# Variants of a minibinder against ribosomal protein uS5

The target is small ribosomal subunit protein uS5 from Gammaproteobacteria.

Target sequence: MEFIEKLISIKRVSKTVKGGRIFSFSSLTVVGNQNGKVGFGYGKSKEAPISIQKSINNAYKNIIDIYINSNKSIYYESYGKYIKSKVLIKPSKGTGIIAGNTVRLIFQLSGIKNIITKIYGSTNPINVVKATIIAIKKIKSIQYLSRKRNKNIKYLLINK

Starting binder: SQELIDLAADFIRWARQMIRELKADIRENQGYRVVVRALRGLLREHQADLRRSQRDYRDFKAQ

Folding the sequences together gives this model.
């Protein structure tokens, strides 16, 4: 399965040290195979190209599964919070991806075609991505518990 | 629905803010060619996001 890599953010960060200022670059990248796997990574380096590559490498170490329903959406409404960023994600049908650019990239690379999202509080890209990932992980836990109780078929049909 | 209209308005506001920040970042990083190229790519993506959000806003209001 072919993974796609997309830069979300790159920033130059300055630090005051003894003797002056030094600069470094921090990069945020999302990777995904458009088939239920998506990952997010952060990288920092004194050289911008290296920070981007580190963010890509880090993203491949943090791949998670997202379970896609018959409407090419998520199975359950979910909510994630990280620091001051809160992200609500809701299943939908026929709407496309209703999201800002940062969250849209996550779901596009995961293979989701229909979803409604809302951001509350800070729109800082790093925090928004982390909040979104937390929301996605909660859905996986619900499906795991449902499967463990042998109710998988009926449970999946509720989302139709 | 009013909820979708409000969401589109929020996305327009956030896209405009991101575009302003990216334009400033490009100015501040003149001389770092790899960084400027990456920032211009991000700028194009957020400009497309703004256009999409504006279309969504109009479409949702027309319903």
């Amino acid at each position: 399965m072919e993974f796609i890599e997309k830069l979300i953010s790159i920033k130059r960060v300055s630090k005051t040290v003894k003797g002056g200022r030094i600069f470094s670059f921090s990069s945020l990248t999302v990777v995904g195979n458009q088939n239920g796997k998506v990952g997010f990574g952060y990288g920092k380096s004194k050289e911008a190209p290296i920070s981007i590559q580190k963010s890509i490498n880090n993203a491949y170490k943090n791949i998670i599964d997202i379970y896609i329903n018959s409407n090419k959406s998520i199975y359950y409404e979910s909510y994630g919070k990280y620091i001051k960023s809160k992200v609500l994600i809701k299943p939908s049908k026929g709407t496309g991806i209703i999201a800002g650019n940062t969250v849209r990239l996550i779901f596009q690379l995961s293979g989701i075609k229909n979803i409604i999202t809302k951001i509350y509080g800070s729109t800082n890209p790093i925090n928004v991505v982390k909040a979104t990932i937390i929301a996605i992980k909660k859905i996986k836990s619900i499906q795991y518990l449902s499967r463990k109780r042998n109710k998988n078929i009926k449970y999946l049909l509720i989302n139709k | 629905s009013q909820e979708l209209i409000d969401l589109a308005a929020d996305f327009i506001r956030w896209a405009r803010q991101m575009i302003r920040e990216l334009k400033a970042d490009i100015r501040e990083n003149q001389g770092y060619r790899v960084v400027v190229r990456a920032l211009r790519g991000l700028l194009r993506e957020h400009q497309a996001d703004l256009r999409r959000s504006q279309r969504d806003y109009r479409d949702f209001k027309a319903q």

All structures and effects on binding described here are computed predictions, not measurements.

## 1. E45M

In the E45M variant, predicted recognition of the target is far poorer than in the starting design, which remains the current lead. E45, on the binder's second helix, forms a salt bridge with target K6. Methionine cannot supply that charge, which may be why the model no longer places the binder with confidence.

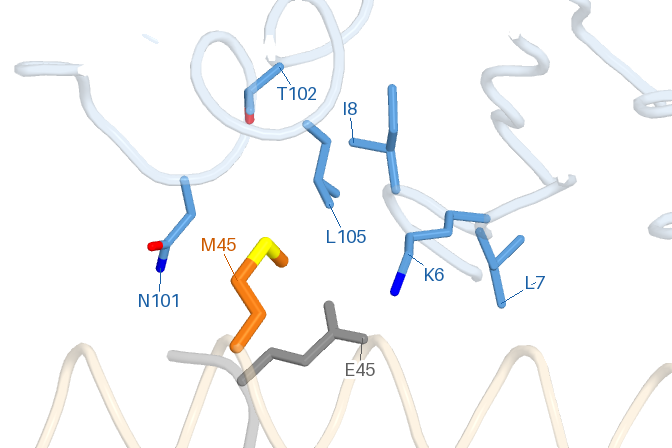
E45M near target K6, L7 and N101, with the old side chain gray, the new one orange and target residues blue. Here and below, any dashes link polar atoms that lie close in one sampled model; only those that persist from model to model count as bonds in the text.

## 2. H46Y/F60V

Predicted affinity after H46Y/F60V stands far below that of the current lead. In the binder's second helix, H46 rests against target N101, while F60 only grazes target I98. The variant has no reliable docking. Tyrosine may crowd the histidine's site, but the two replacements cannot be separated.

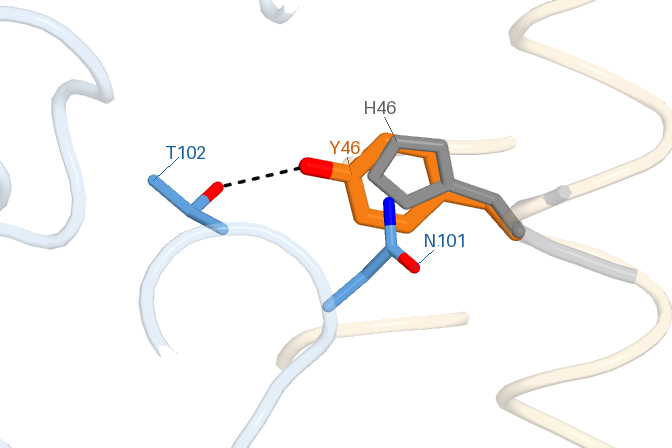
H46Y beside target N101 and T102.

## 3. L42M

L42M, compared with the current lead, is predicted to reduce affinity. Binder L42, in the second helix, lies across target strand residues L7, I8 and S9. Methionine keeps L7 and S9 but loses I8, although binder V35 picks up target I10. Branched leucine probably fits this surface better than a flexible, linear chain.

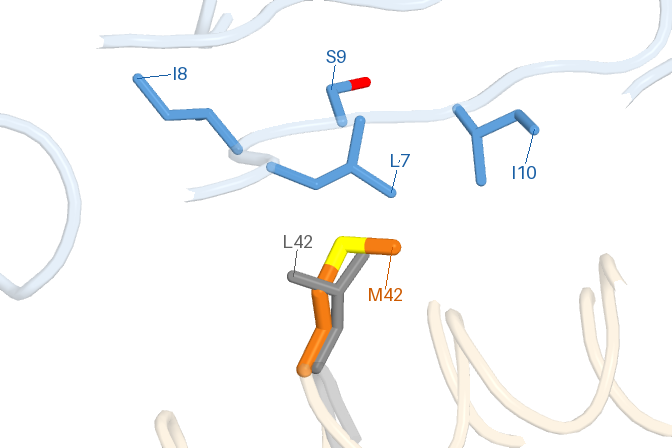
L42M against target L7, I8, S9 and I10.

## 4. N29H

Once N29H is made, the binder is expected to grip the target far more loosely. N29, late in the binder's first helix, leans on target R12. With histidine there, the binding mode becomes uncertain. A rigid ring may fit poorly beside the arginine, though one contact hardly explains so large an effect.

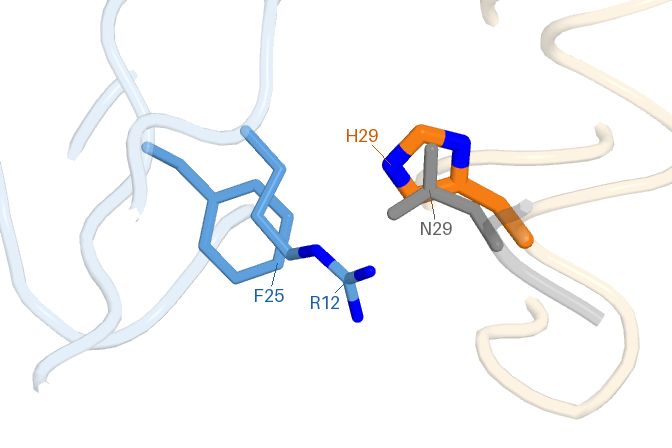
N29H next to target R12 and F25.

## 5. E28R/L42D

For E28R/L42D, the computed result is a large loss of binding. Binder E28 has a backbone hydrogen bond with target R12, and binder L42 covers the target's L7–S9 stretch. The variant finds no convincing position. Either replacement could be responsible, since one brings positive charge near an arginine and the other puts a carboxylate on a largely nonpolar patch.

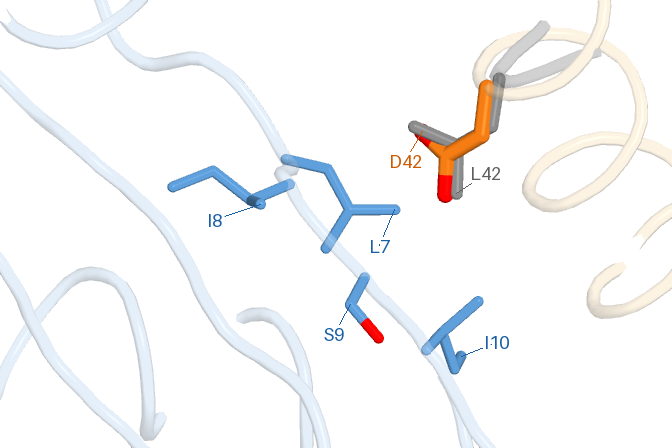
L42D near target L7 through I10, with the variant laid onto the earlier design's pose.

## 6. D56W

D56W is a predicted improvement on the current lead. The aspartate, late in the binder's second helix, makes no lasting contact, whereas tryptophan reaches target loop residues I97, I98 and A99. Binder D49 also gains packing on target G100 and a hydrogen bond to the N101 backbone. Covering the hydrophobic loop appears to outweigh losing the salt bridge from binder E3 to target K90. D56W is carried forward.

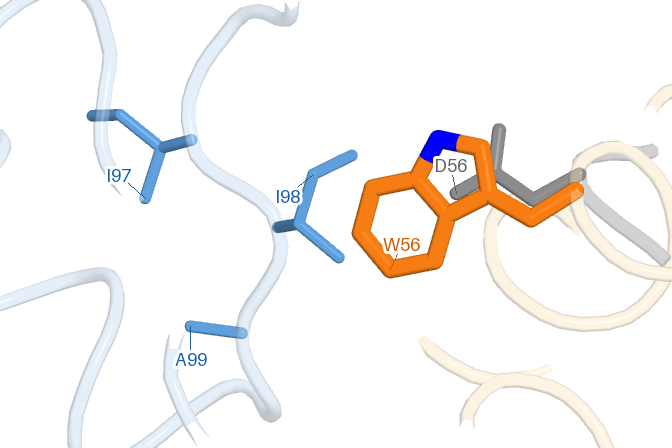
D56W at target I97, I98 and A99.

## 7. W14Q

In the W14Q variant, modelled recognition is improved over the current lead. W14, in the binder's first helix, touches target T102, I119 and T123, while glutamine keeps only T123. The contacts alone do not explain the gain; perhaps the indole is too bulky for this partly polar site. The lead now carries W14Q and D56W.

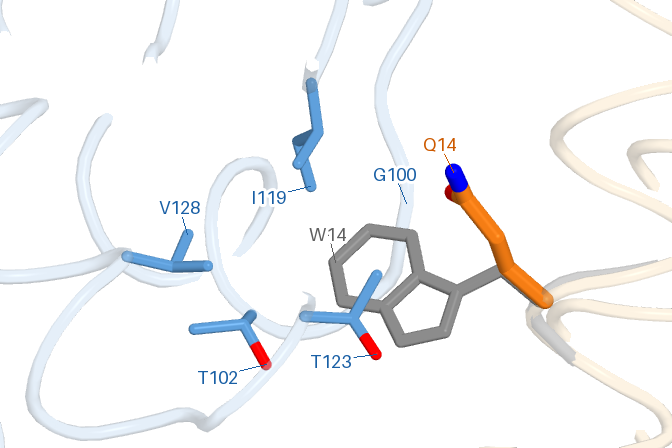
W14Q among target T102, I119 and T123.

## 8. W56Y

Predicted affinity after W56Y falls below that of the current lead. Binder W56 here lies on target I98 and A99. Tyrosine keeps I98, loses A99 and hydrogen-bonds to target R104 and the I97 backbone, while binder H46 gains a hydrogen bond to target N101. These bonds apparently do not make up for tryptophan's broader nonpolar face, so W56 stays.

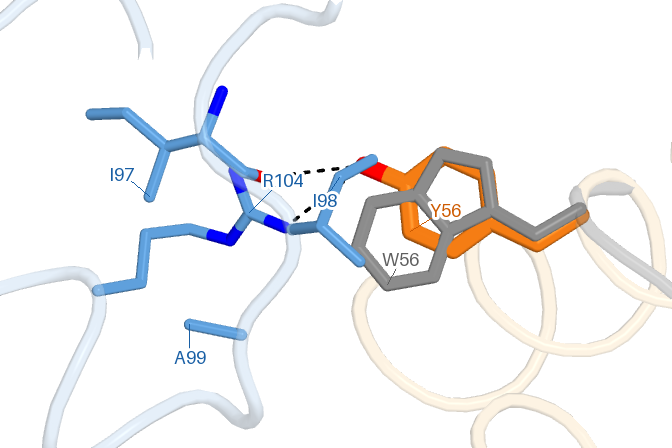
W56Y near target I97, I98, A99 and R104.

## 9. F11L

F11L is predicted to preserve affinity. F11, in the binder's first helix, spans target I98, A99 and G100. Leucine retains only A99, and binder W56 loses its own contact with that alanine. A smaller hydrophobe seems sufficient, but it offers no advantage and the lead keeps F11.

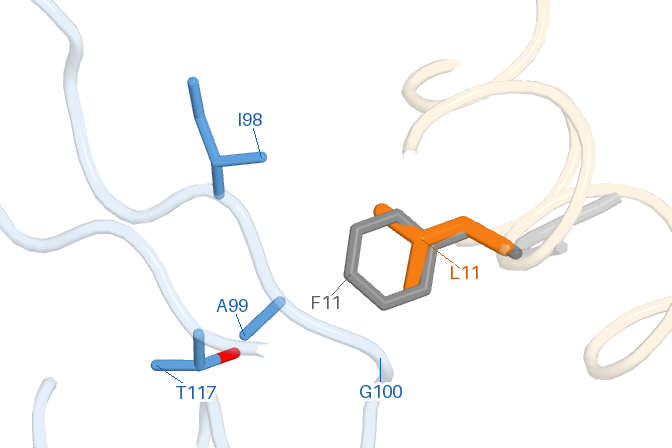
F11L facing target I98, A99 and G100.

## 10. D25N/D49W

With D25N/D49W, the binder is expected to hold the target much more loosely. In the first helix, N25 gives up the salt bridge that D25 makes with target K11. In the second, W49 keeps the aspartate's packing on target G100 and N101 and hydrogen-bonds to the A99 backbone. However, binder L42 loses target S9, and binder W56 loses target A99. Lost charge, added bulk or both may be responsible.

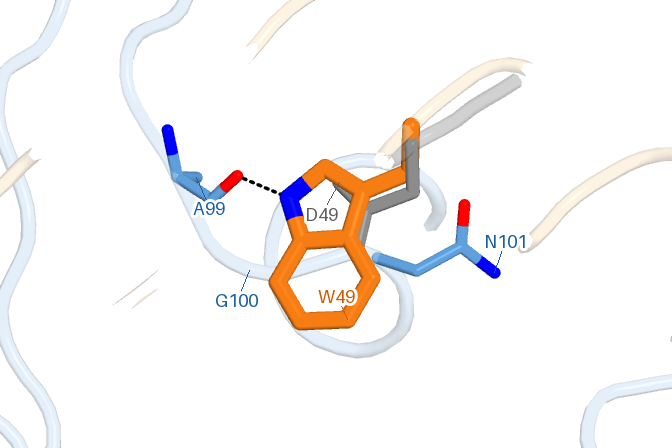
D49W against target A99, G100 and N101.

## 11. Y32F

For Y32F, predicted binding is on a par with the current lead. Y32, in the loop between the binder's helices, contacts target R12 and F25, and phenylalanine keeps only F25. The hydroxyl and the arginine contact therefore seem dispensable. The lead is unchanged.

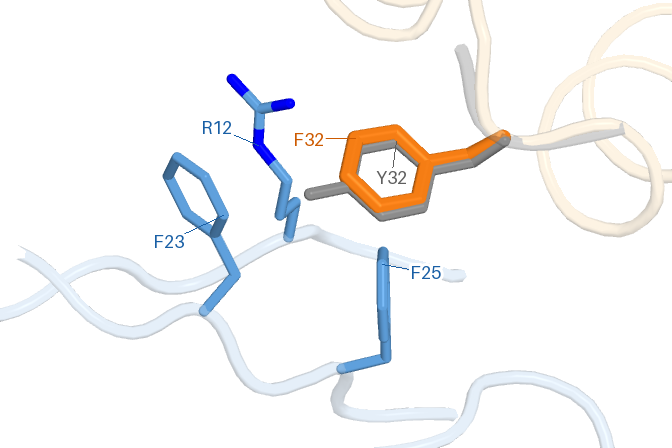
Y32F beside target R12, F23 and F25.

## 12. D6E/M18K

D6E/M18K brings no real predicted change from the current lead. Both positions lie in the binder's first helix, and neither original residue steadily engages the target. E6 remains out of contact and K18 just brushes target P125, consistent with peripheral positions. The pair is not adopted.

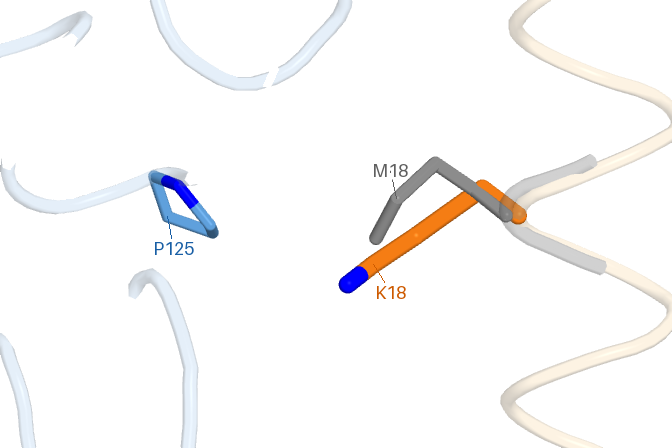
M18K near target P125.

## 13. F11V/L42Y

In the F11V/L42Y variant, predicted recognition is far poorer than in the current lead. Binder F11 on the target's I98–G100 loop and binder L42 on its L7–S9 strand change together, and the model cannot settle on a complex. Valine may be too short, tyrosine too large, or both.

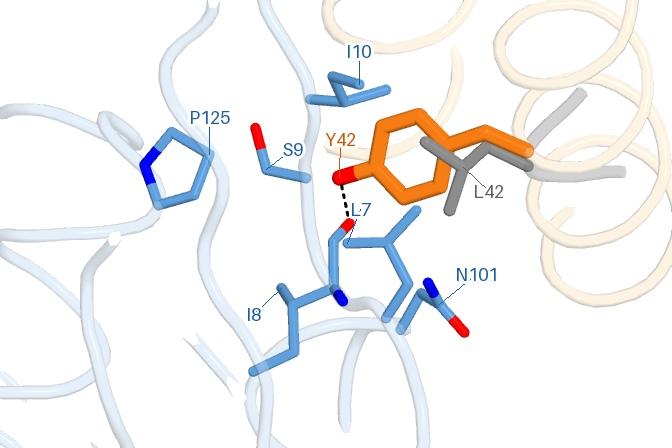
L42Y near target L7 through I10, N101 and P125.

## 14. F11L/N29Q

Computed affinity after F11L/N29Q stands below that of the current lead. Binder L11 again keeps only target A99, which binder W56 loses. In this lead, binder N29 skims target R12 and F25, whereas Q29 presses against R12. Salt bridges also form from binder D10 to target K118 and from binder E28 to target R12. Since F11L alone is neutral, N29Q is the likelier cause, although the added contacts do not explain a loss.

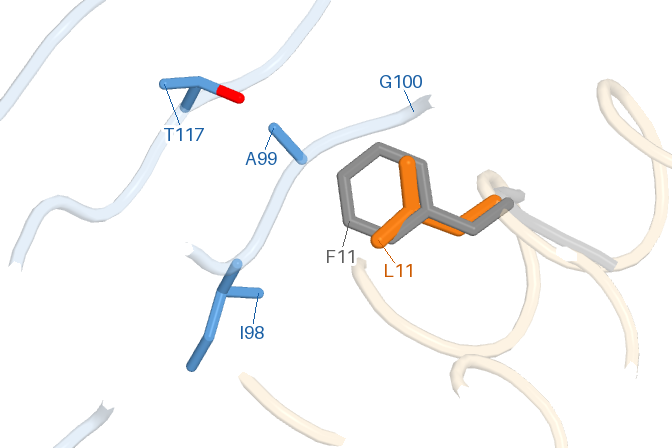
F11L alongside target I98, A99, G100 and T117.

## 15. F11N

F11N is predicted to reduce affinity relative to the current lead. Asparagine only grazes the target I98, A99 and G100 that phenylalanine covers. Binder L7 gains target I98, but binder W56 loses target A99. Given that leucine is tolerated, position 11 seems to need a sizeable hydrophobe, though not necessarily a ring.

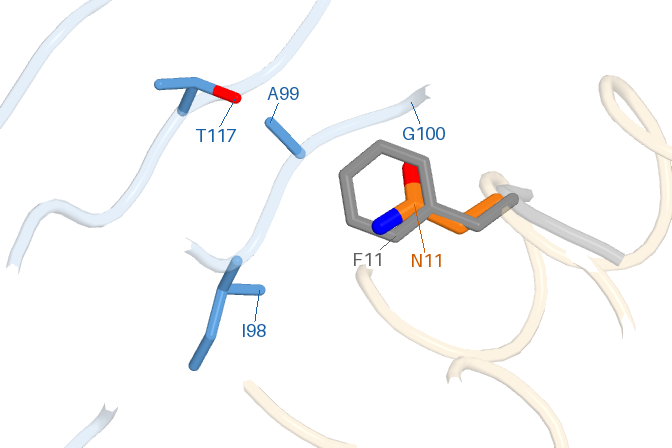
F11N opposite target I98, A99 and G100.

## 16. Y32R/V35F

Once Y32R/V35F is made, the modelled grip is about as tight as the current lead's. Binder R32 loses target F25 and lies against the like-charged target R12. In the binder's second helix, V35 touches only target F25, while F35 adds I10, K11 and R12. Meanwhile binder L39 loses target I10 and binder L42 loses target I8. Gains and losses may cancel, and the lead is unchanged.

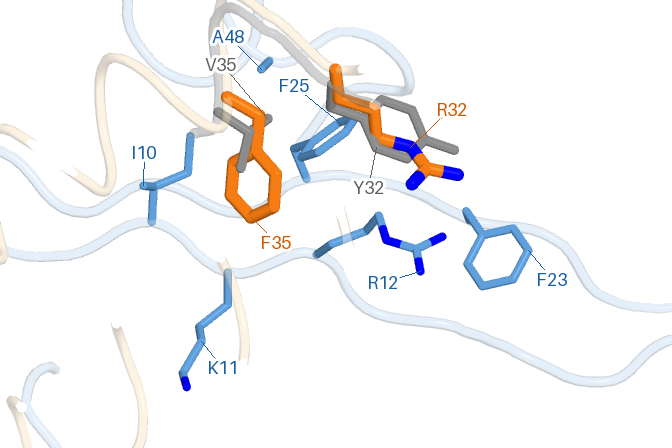
V35F and Y32R around target I10, K11, R12 and F25.

## 17. M18K/D49S

For M18K/D49S, the predicted result is a gain in binding. Binder K18 again just reaches target P125, where methionine has no steady contact. Binder D49 sits against target G100 and N101, while serine only lightly touches these and A99. A small, uncharged residue may suit this close approach to the loop. The neutral D6E/M18K result hints that D49S matters more, but it is not tested alone. Both replacements join the lead.

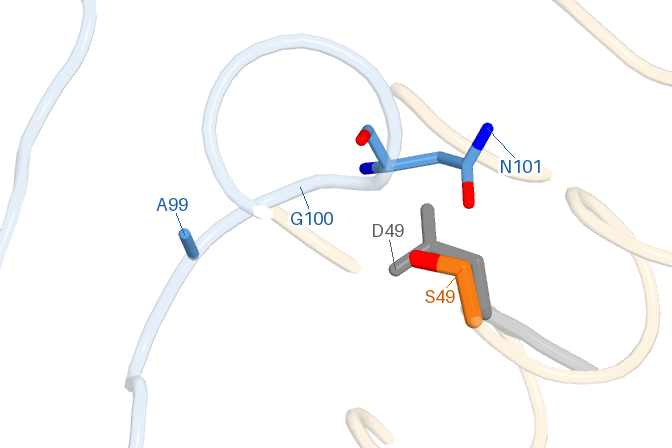
D49S beside target A99, G100 and N101.

## 18. F11L/V35D

F11L/V35D is a large predicted regression from the current lead. Binder F11 covers the target's I98–G100 loop and binder V35 meets target F25; with both replaced, no dependable complex emerges. F11L is tolerated in the previous lead, so suspicion falls on placing aspartate's charge against an aromatic ring.

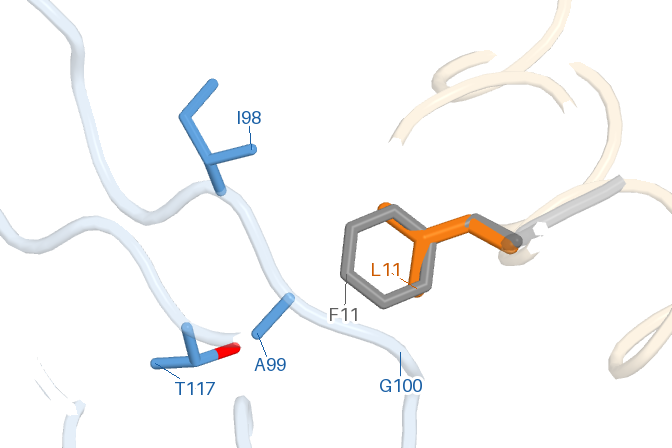
F11L near target I98, A99 and G100, with the variant laid onto the earlier design's pose.

## What the target asks of a binder

The best design is W14Q/M18K/D49S/D56W, which has a confidently modelled interface and is predicted to bind far better than the starting design.

Final binder: SQELIDLAADFIRQARQKIRELKADIRENQGYRVVVRALRGLLREHQASLRRSQRWYRDFKAQ

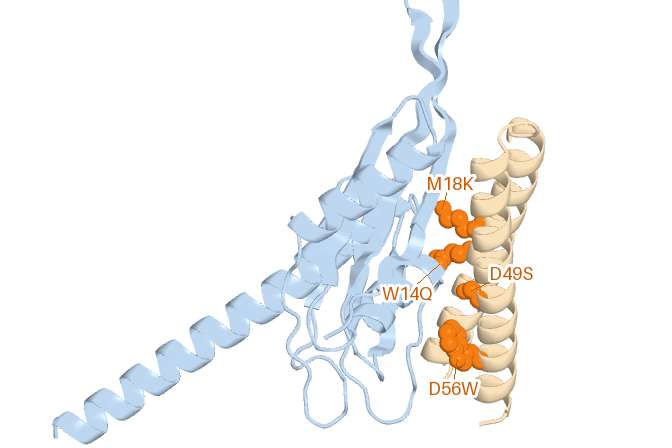
The final complex, with the target pale blue, the binder pale orange and side chains that differ from the start as orange spheres.

The predictions favor nonpolar cover on two target surfaces. On the I97–G100 loop, they prefer tryptophan to tyrosine or aspartate at binder position 56, and phenylalanine or leucine to asparagine at 11. On the target's strands, they favor binder L42 across L7–S9, a hydrophobe at 35 against F25, and tyrosine or phenylalanine at 32. Binder L7, V34 and L39 contact target K118, P49 and I10 respectively, but are not varied.

Among polar positions, the predictions favor keeping binder E45, which pairs with target K6 and finally also hydrogen-bonds to target N101, and keeping binder N29. Glutamine does better than tryptophan at binder position 14. Serine at 49 and the retention of H46 have support only from paired replacements. Binder R52 remains against the like-charged target R104, untested.

The changes to avoid are loss of the charge at binder position 45, larger residues at 29 and, less certainly, aspartate at 35 or 42 and bulky rings at 42, 46 or 49. Extra hydrogen bonds or salt bridges do not by themselves raise predicted affinity.